# A nanobody against a bacterial HEPN domain-containing protein

This site on a bacterial HEPN domain-containing protein mixes exposed aromatic and aliphatic side chains with charges of both signs. A binder has to cover the nonpolar surface while giving partners to the polar groups it takes out of water.

Target sequence: MPPEDAGASEAREWLSKARGDLRAAEHGATAQPPITGDMVFHAQQVVEKSLKAFLSRHEVPFRKTHNLVELGEQSARLEPDLEPLLRKAAYLTEYSWRFRYPGDAEEPDIDEAREAVDLAAEVLEAILDRIPEPRS

Starting nanobody (VHH): QVKLQESGGGLVQPGGSLRLSCASSVPLTSIDITGWYRQAPGKQRELVAGISGGTAYKYADSVKGRFTISRDDAKNTVFLQMNSLTTEDTAVYYCNAGIERGDGDYRYWGQGTQVTVSS

The predicted pose of the binder on its target:
């Protein structure tokens, strides 16, 4: 078995973190009342880390950023089939800025938060489909 | 320090159009996201439209198809074209910029420009 290259190893680490964020978002949904601010925060993080995994797998450097427009455009240049999904997910970028400071908008309602989490899960699955499993 | 200056607000009749401008004291290429927010009396501030690079990543549902956000890097200016205005669009419109730095994320606001749509 050939040794796993650094890009594949790093991608796996990013995906592990993305799965953790998805789990945290789903946990926020089960709280009483639901913690909708945390749900959308983690949804943004799922997409960010999924895209960083994809870029790492292809050895494309990226900024230390929360900007899903930027990361999404880099990813779509590598895989144009992702572009419609990543354009749809780009609005989650706003959640890295919203709800952070006193005076910011109220937390999203459960429907908005659920939609964000579902979309993030869809991005994660799409990225997983495009990162080959190493041979064991 | 980033300074943002809005202009182009005013009084307009329903169905009319306005174009808002937001001049930045720094190159737009050094800003990660920019957007327009609005706040009507007694209401919470809401995101109207957001742009990063050349990509409009968000429009509020209430303005889709009527408003267009754009930017001109040579002029260091972000624009909001507002068409088919209704009285529900009456608000103070604020320009906003987000910049990611190594020591944190920073958010800057303009002073706002009043848009009034008369019935």
């Amino acid at each position: 078995m050939p040794p796993e290259d650094a890009g594949a190893s790093e991608a796996r680490e990013w995906l592990s973190k993305a799965r953790g964020d998805l789990r945290a978002a789903e946990h926020g949904a089960t709280a009483q009342p639901p913690i909708t601010g945390d749900m959308v925060f983690h949804a943004q993080q799922v997409v960010e880390k999924s895209l960083k995994a994809f870029l790492s797998r292809h050895e494309v450097p990226f900024r230390k950023t929360h900007n899903l427009v930027e990361l999404g455009e880099q990813s779509a240049r590598l895989e144009p089939d992702l572009e419609p999904l990543l354009r749809k997910a780009a609005y989650l970028t706003e959640y890295s800025w919203r709800f952070r400071y006193p005076g910011d908008a109220e937390e999203p309602d459960i429907d908005e938060a659920r939609e964000a989490v579902d979309l993030a899960a869809e991005v994660l699955e799409a990225i997983l489909d495009r990162i080959p499993e190493p041979r064991s | 320090q980033v300074k943002l200056q809005e202009s182009g607000g005013g009084l307009v009749q329903p169905g009319g159009s306005l174009r808002l401008s937001c001049a930045s004291s720094v190159p737009l290429t050094s800003i990660d996201i920019t957007g327009w927010y609005r706040q009507a009396p007694g209401k919470q501030r809401e995101l109207v439209a957001g742009i990063s690079g050349g990509t409009a990543y968000k429009y509020a549902d209430s303005v889709k198809g009527r408003f267009t956000i754009s930017r001109d890097d040579a002029k260091n200016t972000v624009f909001l074209q507002m068409n088919s205005l209704t009285t529900e669009d009456t608000a103070v419109y604020y320009c906003n910029a987000g910049i990611e730095r190594g020591d944190g994320d920073y958010r800057y606001w303009g002073q706002g420009t009043q848009v009034t749509v008369s019935s």

All structures and binding effects here are computed, and none has been tested experimentally. Numbering is sequential along each chain and follows no antibody scheme.

Each candidate is compared with the working design, initially the starting nanobody, and mutations carry forward only where stated.

## Polar contacts across the three loops

The model says D32Q/D105I greatly weakens the interface. In CDR1, Gln32 loses the aspartate's salt bridge to target Arg63 and its backbone hydrogen bond to target Asn67. In CDR3, Ile105 lies against target His66 and Trp97 but gives up a salt bridge to target Arg100. The added packing apparently cannot replace these polar contacts.

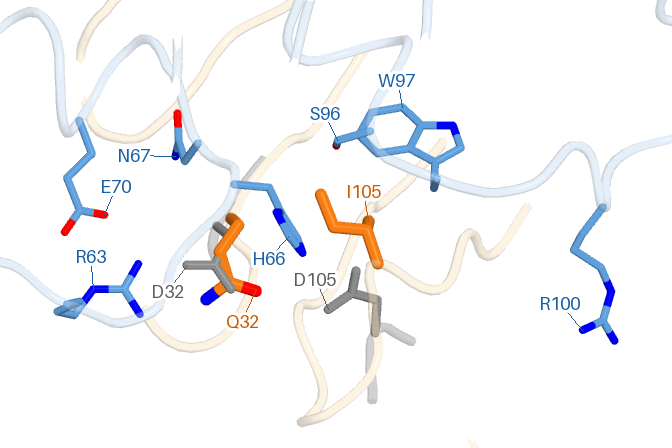
D32Q/D105I, with old side chains gray, new ones orange, and target residues including Arg63, Trp97 and Arg100 blue. The close-ups each come from a single predicted structure, whose polar contacts are dashed; a bond that most other predictions lack is treated as absent in the text.

Predicted binding after S52L/T55R/Y57L/Y106W: sharply reduced. In CDR2, Ser52, Thr55 and Tyr57 hydrogen-bond to target Asn67, Glu73 and Glu94 respectively, and all touch target Val69. CDR3's Tyr106 only grazes the target. The candidate has no reliable pose, so disruption of this network is an inference.

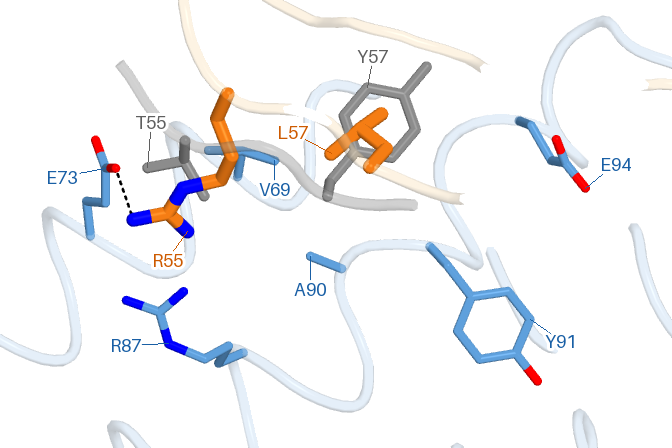
T55R and Y57L near target Val69, Glu73 and Glu94.

For D32E/S52T/E100I/Y106S, the computed result is a large loss. Binder Glu32 still pairs with target Arg63, Thr52 still bonds to target Asn67, and binder position 106 stays peripheral. CDR3's Ile100, however, loses the glutamate's salt bridge to target Arg63 and its hydrogen bonds to target Thr65 and the His66 backbone, plausibly the main cost.

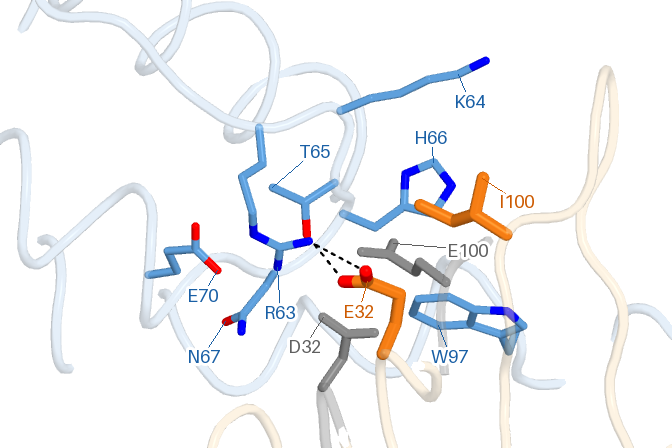
D32E and E100I near target Arg63, Thr65 and His66.

## Around target Val69 and Trp97

The model says G54N/T55I leaves binding about the same, and the working design stays. Binder position 54 makes no steady contact either way. Ile55 keeps the threonine's packing against target Val69 without its bond to target Glu73, and binder Glu100 loses its salt bridge. Neither contact seems indispensable here.

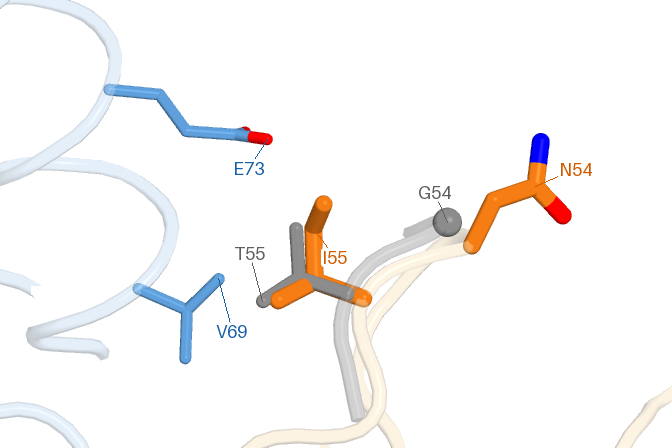
G54N/T55I near target Val69 and Glu73.

Predicted binding after I99V/D105F: reduced. In CDR3, Val99 loses a faint contact with target Trp97, while Phe105 touches that ring but cannot form the salt bridge to target Arg100. Binder Glu100 also loses its salt bridge and its packing on target Trp97, suggesting that the effect spreads along the loop.

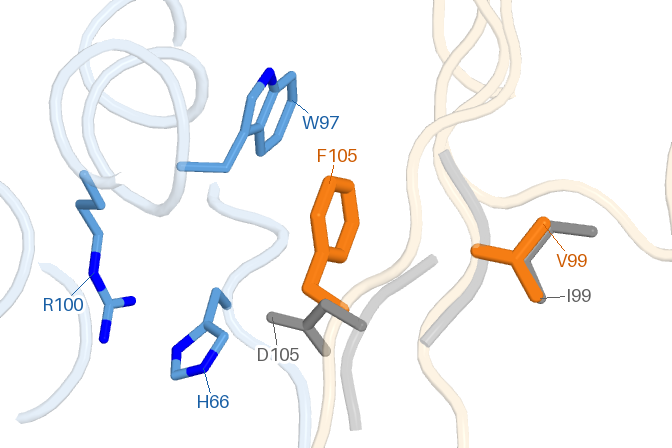
I99V/D105F near target His66, Trp97 and Arg100.

For S52E/G98K, modeled binding falls far below the working design, with no dependable placement. Binder Ser52 sits against target Asn67 and Val69, and CDR3's Gly98 brushes target Trp97. Long, charged side chains may not fit where these small ones do.

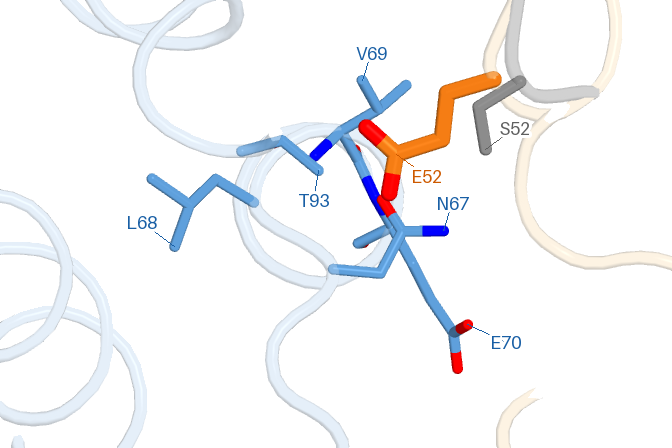
S52E laid onto the earlier design's pose, near target Asn67, Val69 and Glu70.

The model says Y57Q/R107K severely weakens the interface and leaves the pose uncertain. Binder Tyr57 and CDR3's Arg107 both engage target Glu94, and the arginine also reaches target Asp104 and the Trp97 backbone. Lysine keeps the charge but may miss this spread of partners, while glutamine lacks the ring that covers target Val69 and Ala90.

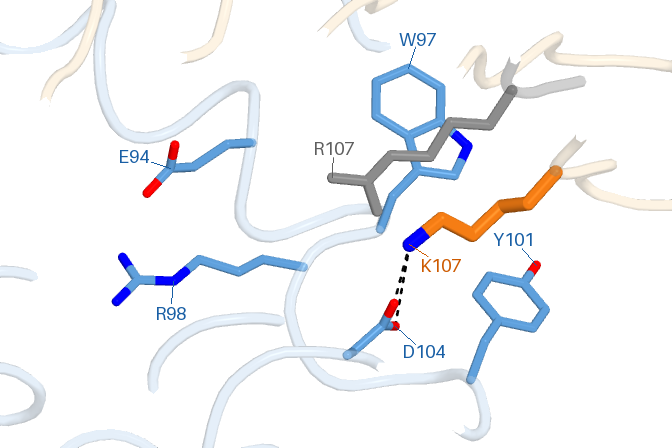
R107K near target Glu94, Trp97 and Asp104.

Predicted binding after D32T/E100T: greatly reduced. Both binder carboxylates that pair with target Arg63 become short, neutral side chains. No trustworthy pose emerges, but leaving that arginine unpartnered is a likely cause.

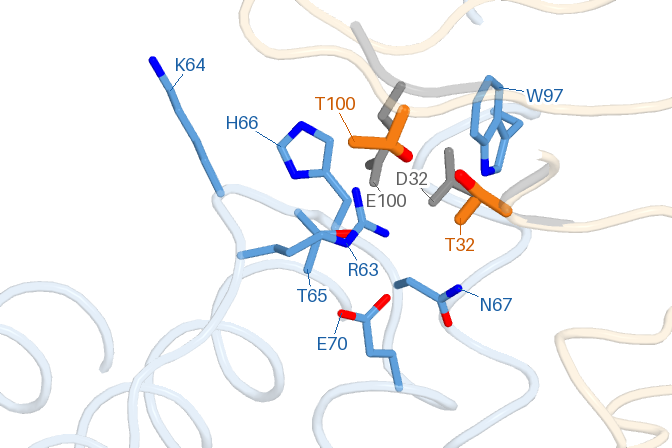
D32T/E100T laid onto the earlier design's pose, near target Arg63, Thr65 and Asn67.

For T55I/D105Q, the computed result is a gain, and this becomes the working design. Ile55 trades its hydrogen bond for packing across target Val69, Glu73 and Arg87. Gln105 rests against target Trp97 and Arg100 without the former salt bridge. T55I brought no gain alongside G54N, which points to the glutamine, although no candidate isolates it.

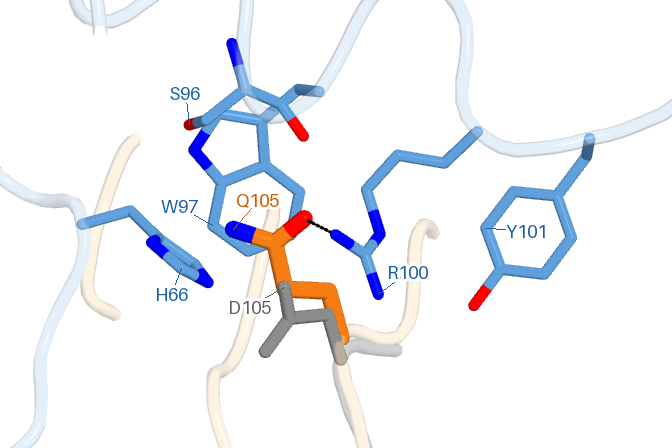
D105Q near target Ser96, Trp97 and Arg100.

## The CDR2 edge and neighboring loops

The model says A56P/K58G strengthens the interface, and both mutations are kept. In CDR2, Pro56 grazes target Arg87 where alanine had no steady contact, and position 58 only brushes target Tyr91 before and after. Binder Tyr57 now packs against that tyrosine, perhaps because the flanking proline and glycine adjust its backbone.

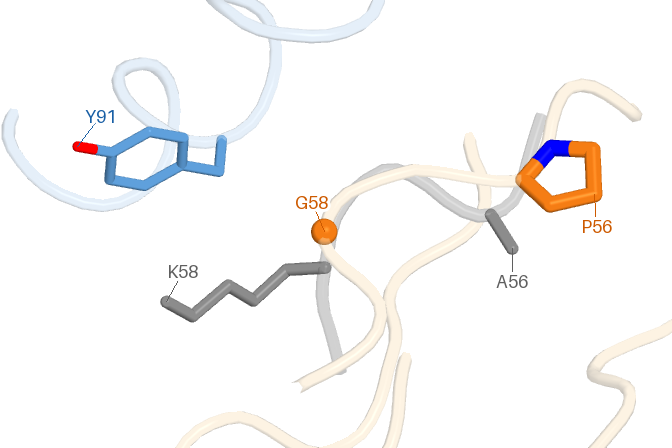
A56P/K58G near target Tyr91.

Predicted binding after I31L/G54N/I55T/G104S: improved, and all four carry forward. Thr55 regains the hydrogen bond to target Glu73 while still packing. The other three positions make no steady contact before or after. Binder Ile33 shifts from target Trp97 to Asn67, and framework Tyr37 gains packing on target Trp97 and Arg98, so the benefit may be partly indirect.

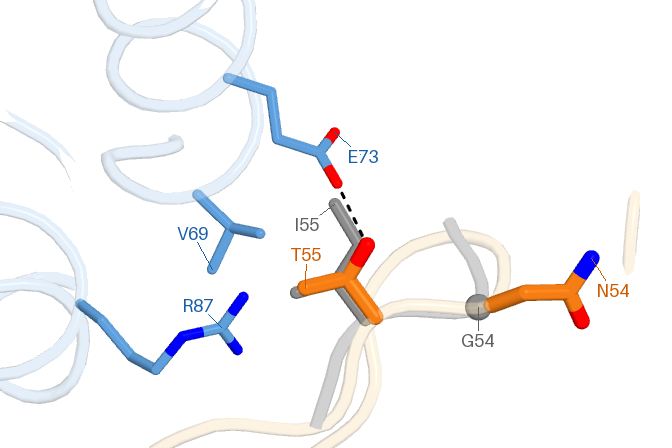
G54N and I55T near target Val69, Glu73 and Arg87.

For D32L/T55N, modeled binding shows a loss. Asn55 keeps the hydrogen bond to target Glu73 but no longer packs against it. Leu32 touches target Asn67 instead of pairing with target Arg63, and binder Glu100 loses its bridge too. Again, an unpartnered arginine may be costly.

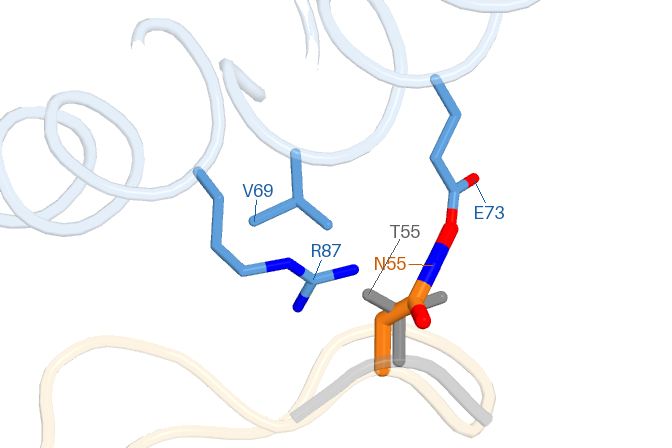
T55N near target Val69, Glu73 and Arg87.

The model says N54D/T55I/S104D/Q105D weakens the interface. In the working design, Gln105 now lies against target His66 and Ser96, hydrogen-bonding to the serine's side chain and backbone. The shorter Asp105 hardly reaches the target, which probably contributes. Ile55 also drops the bond to target Glu73, while binder positions 54 and 104 still lack steady contacts.

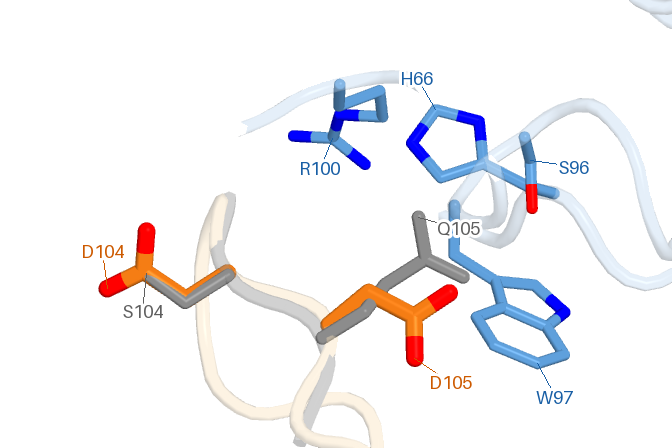
S104D and Q105D near target His66, Ser96 and Trp97.

## Around target Asn67, Glu94 and the Arg63 loop

Predicted binding after S52D/E100S: much reduced, with no settled pose. Asp52 would bring a negative charge beside target Val69 and Glu70. Ser100 lacks the charge, and probably the reach, that glutamate uses at target Arg63, Thr65 and His66.

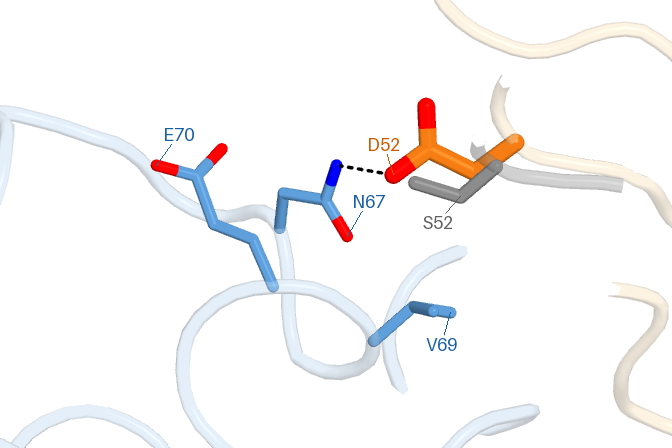
S52D near target Asn67, Val69 and Glu70.

For Y57L/G58R/I99V/Q105D, the computed result is a large loss, and the pose shifts. Leu57 touches target Tyr91 and Thr93, but target Glu94 loses its hydrogen bonds from binder Tyr57 and Tyr37. Val99 only grazes target Trp97. Arg58 and Asp105 form salt bridges to target Glu112 and Arg100 respectively, which apparently cannot offset the bonds lost at target Glu94 and Ser96.

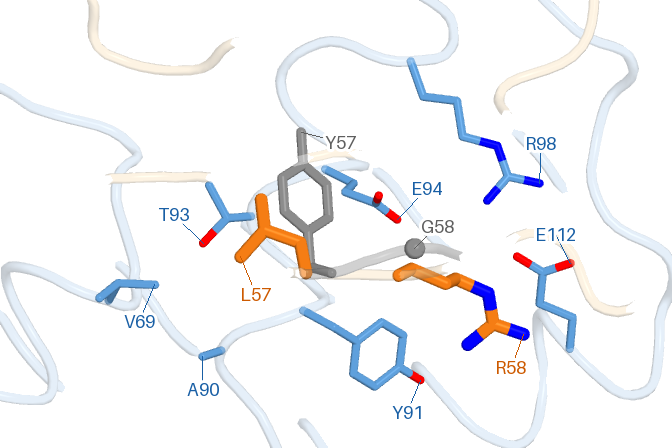
Y57L and G58R near target Tyr91, Glu94 and Glu112, with the old binder laid onto the new pose.

The model says Y57K/E100D greatly weakens the interface, and it cannot place the binder reliably. Lys57 could in principle pair with target Glu94 but lacks tyrosine's broad packing face. Asp100 keeps its charge yet may be one carbon too short for the target's Arg63 loop.

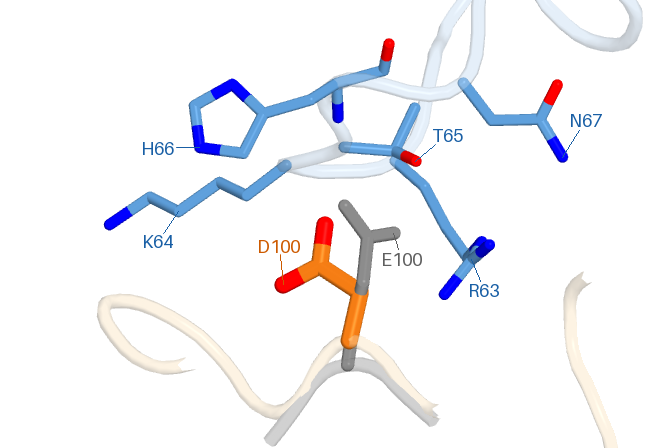
E100D laid onto the earlier design's pose, near target Arg63, Thr65 and His66.

Predicted binding after S52N/G58D: sharply reduced. Asn52 may crowd the spot where serine bonds to target Asn67, and Asp58 adds charge where glycine just brushes target Tyr91. Without a credible pose, contacts cannot settle the cause.

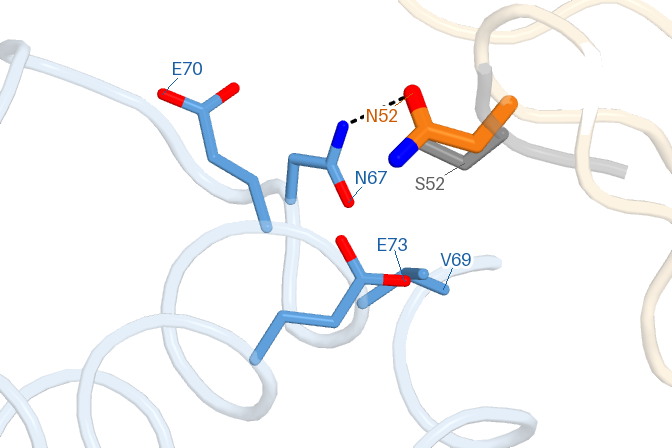
S52N near target Asn67, Val69 and Glu70.

## The interface as a whole

The best design overall carries I31L/G54N/A56P/K58G/G104S/D105Q, with position 55 back at threonine. It is predicted to bind far better than the start, and its interface is modeled with confidence.

Final sequence: QVKLQESGGGLVQPGGSLRLSCASSVPLTSLDITGWYRQAPGKQRELVAGISGNTPYGYADSVKGRFTISRDDAKNTVFLQMNSLTTEDTAVYYCNAGIERGDSQYRYWGQGTQVTVSS

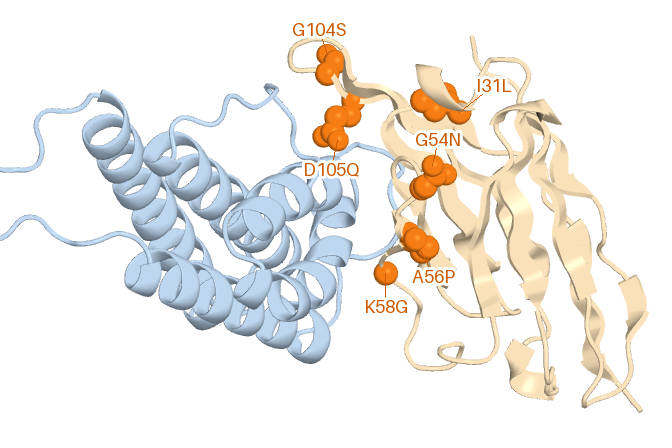
The final complex, with the target pale blue, the binder pale orange, and side chains that differ from the start as orange spheres.

Because mutations come in groups, preferences at single positions are inferences. The predictions favor acidic Asp32 and Glu100 facing target Arg63, and a small hydroxyl, Ser52, at target Asn67. They favor Tyr37, Tyr57 and Arg107 around target Glu94, where each combines a polar bond with packing on nearby target side chains.

At the edges, they favor a long, neutral, polar Gln105 at target Ser96, and Pro56 and Gly58 flanking binder Tyr57. Position 55 accepts threonine or isoleucine against target Val69. The predictions argue against enlarging Ser52, removing the Tyr57 ring, neutralizing Asp32 or Glu100, shortening Glu100, or making position 105 hydrophobic.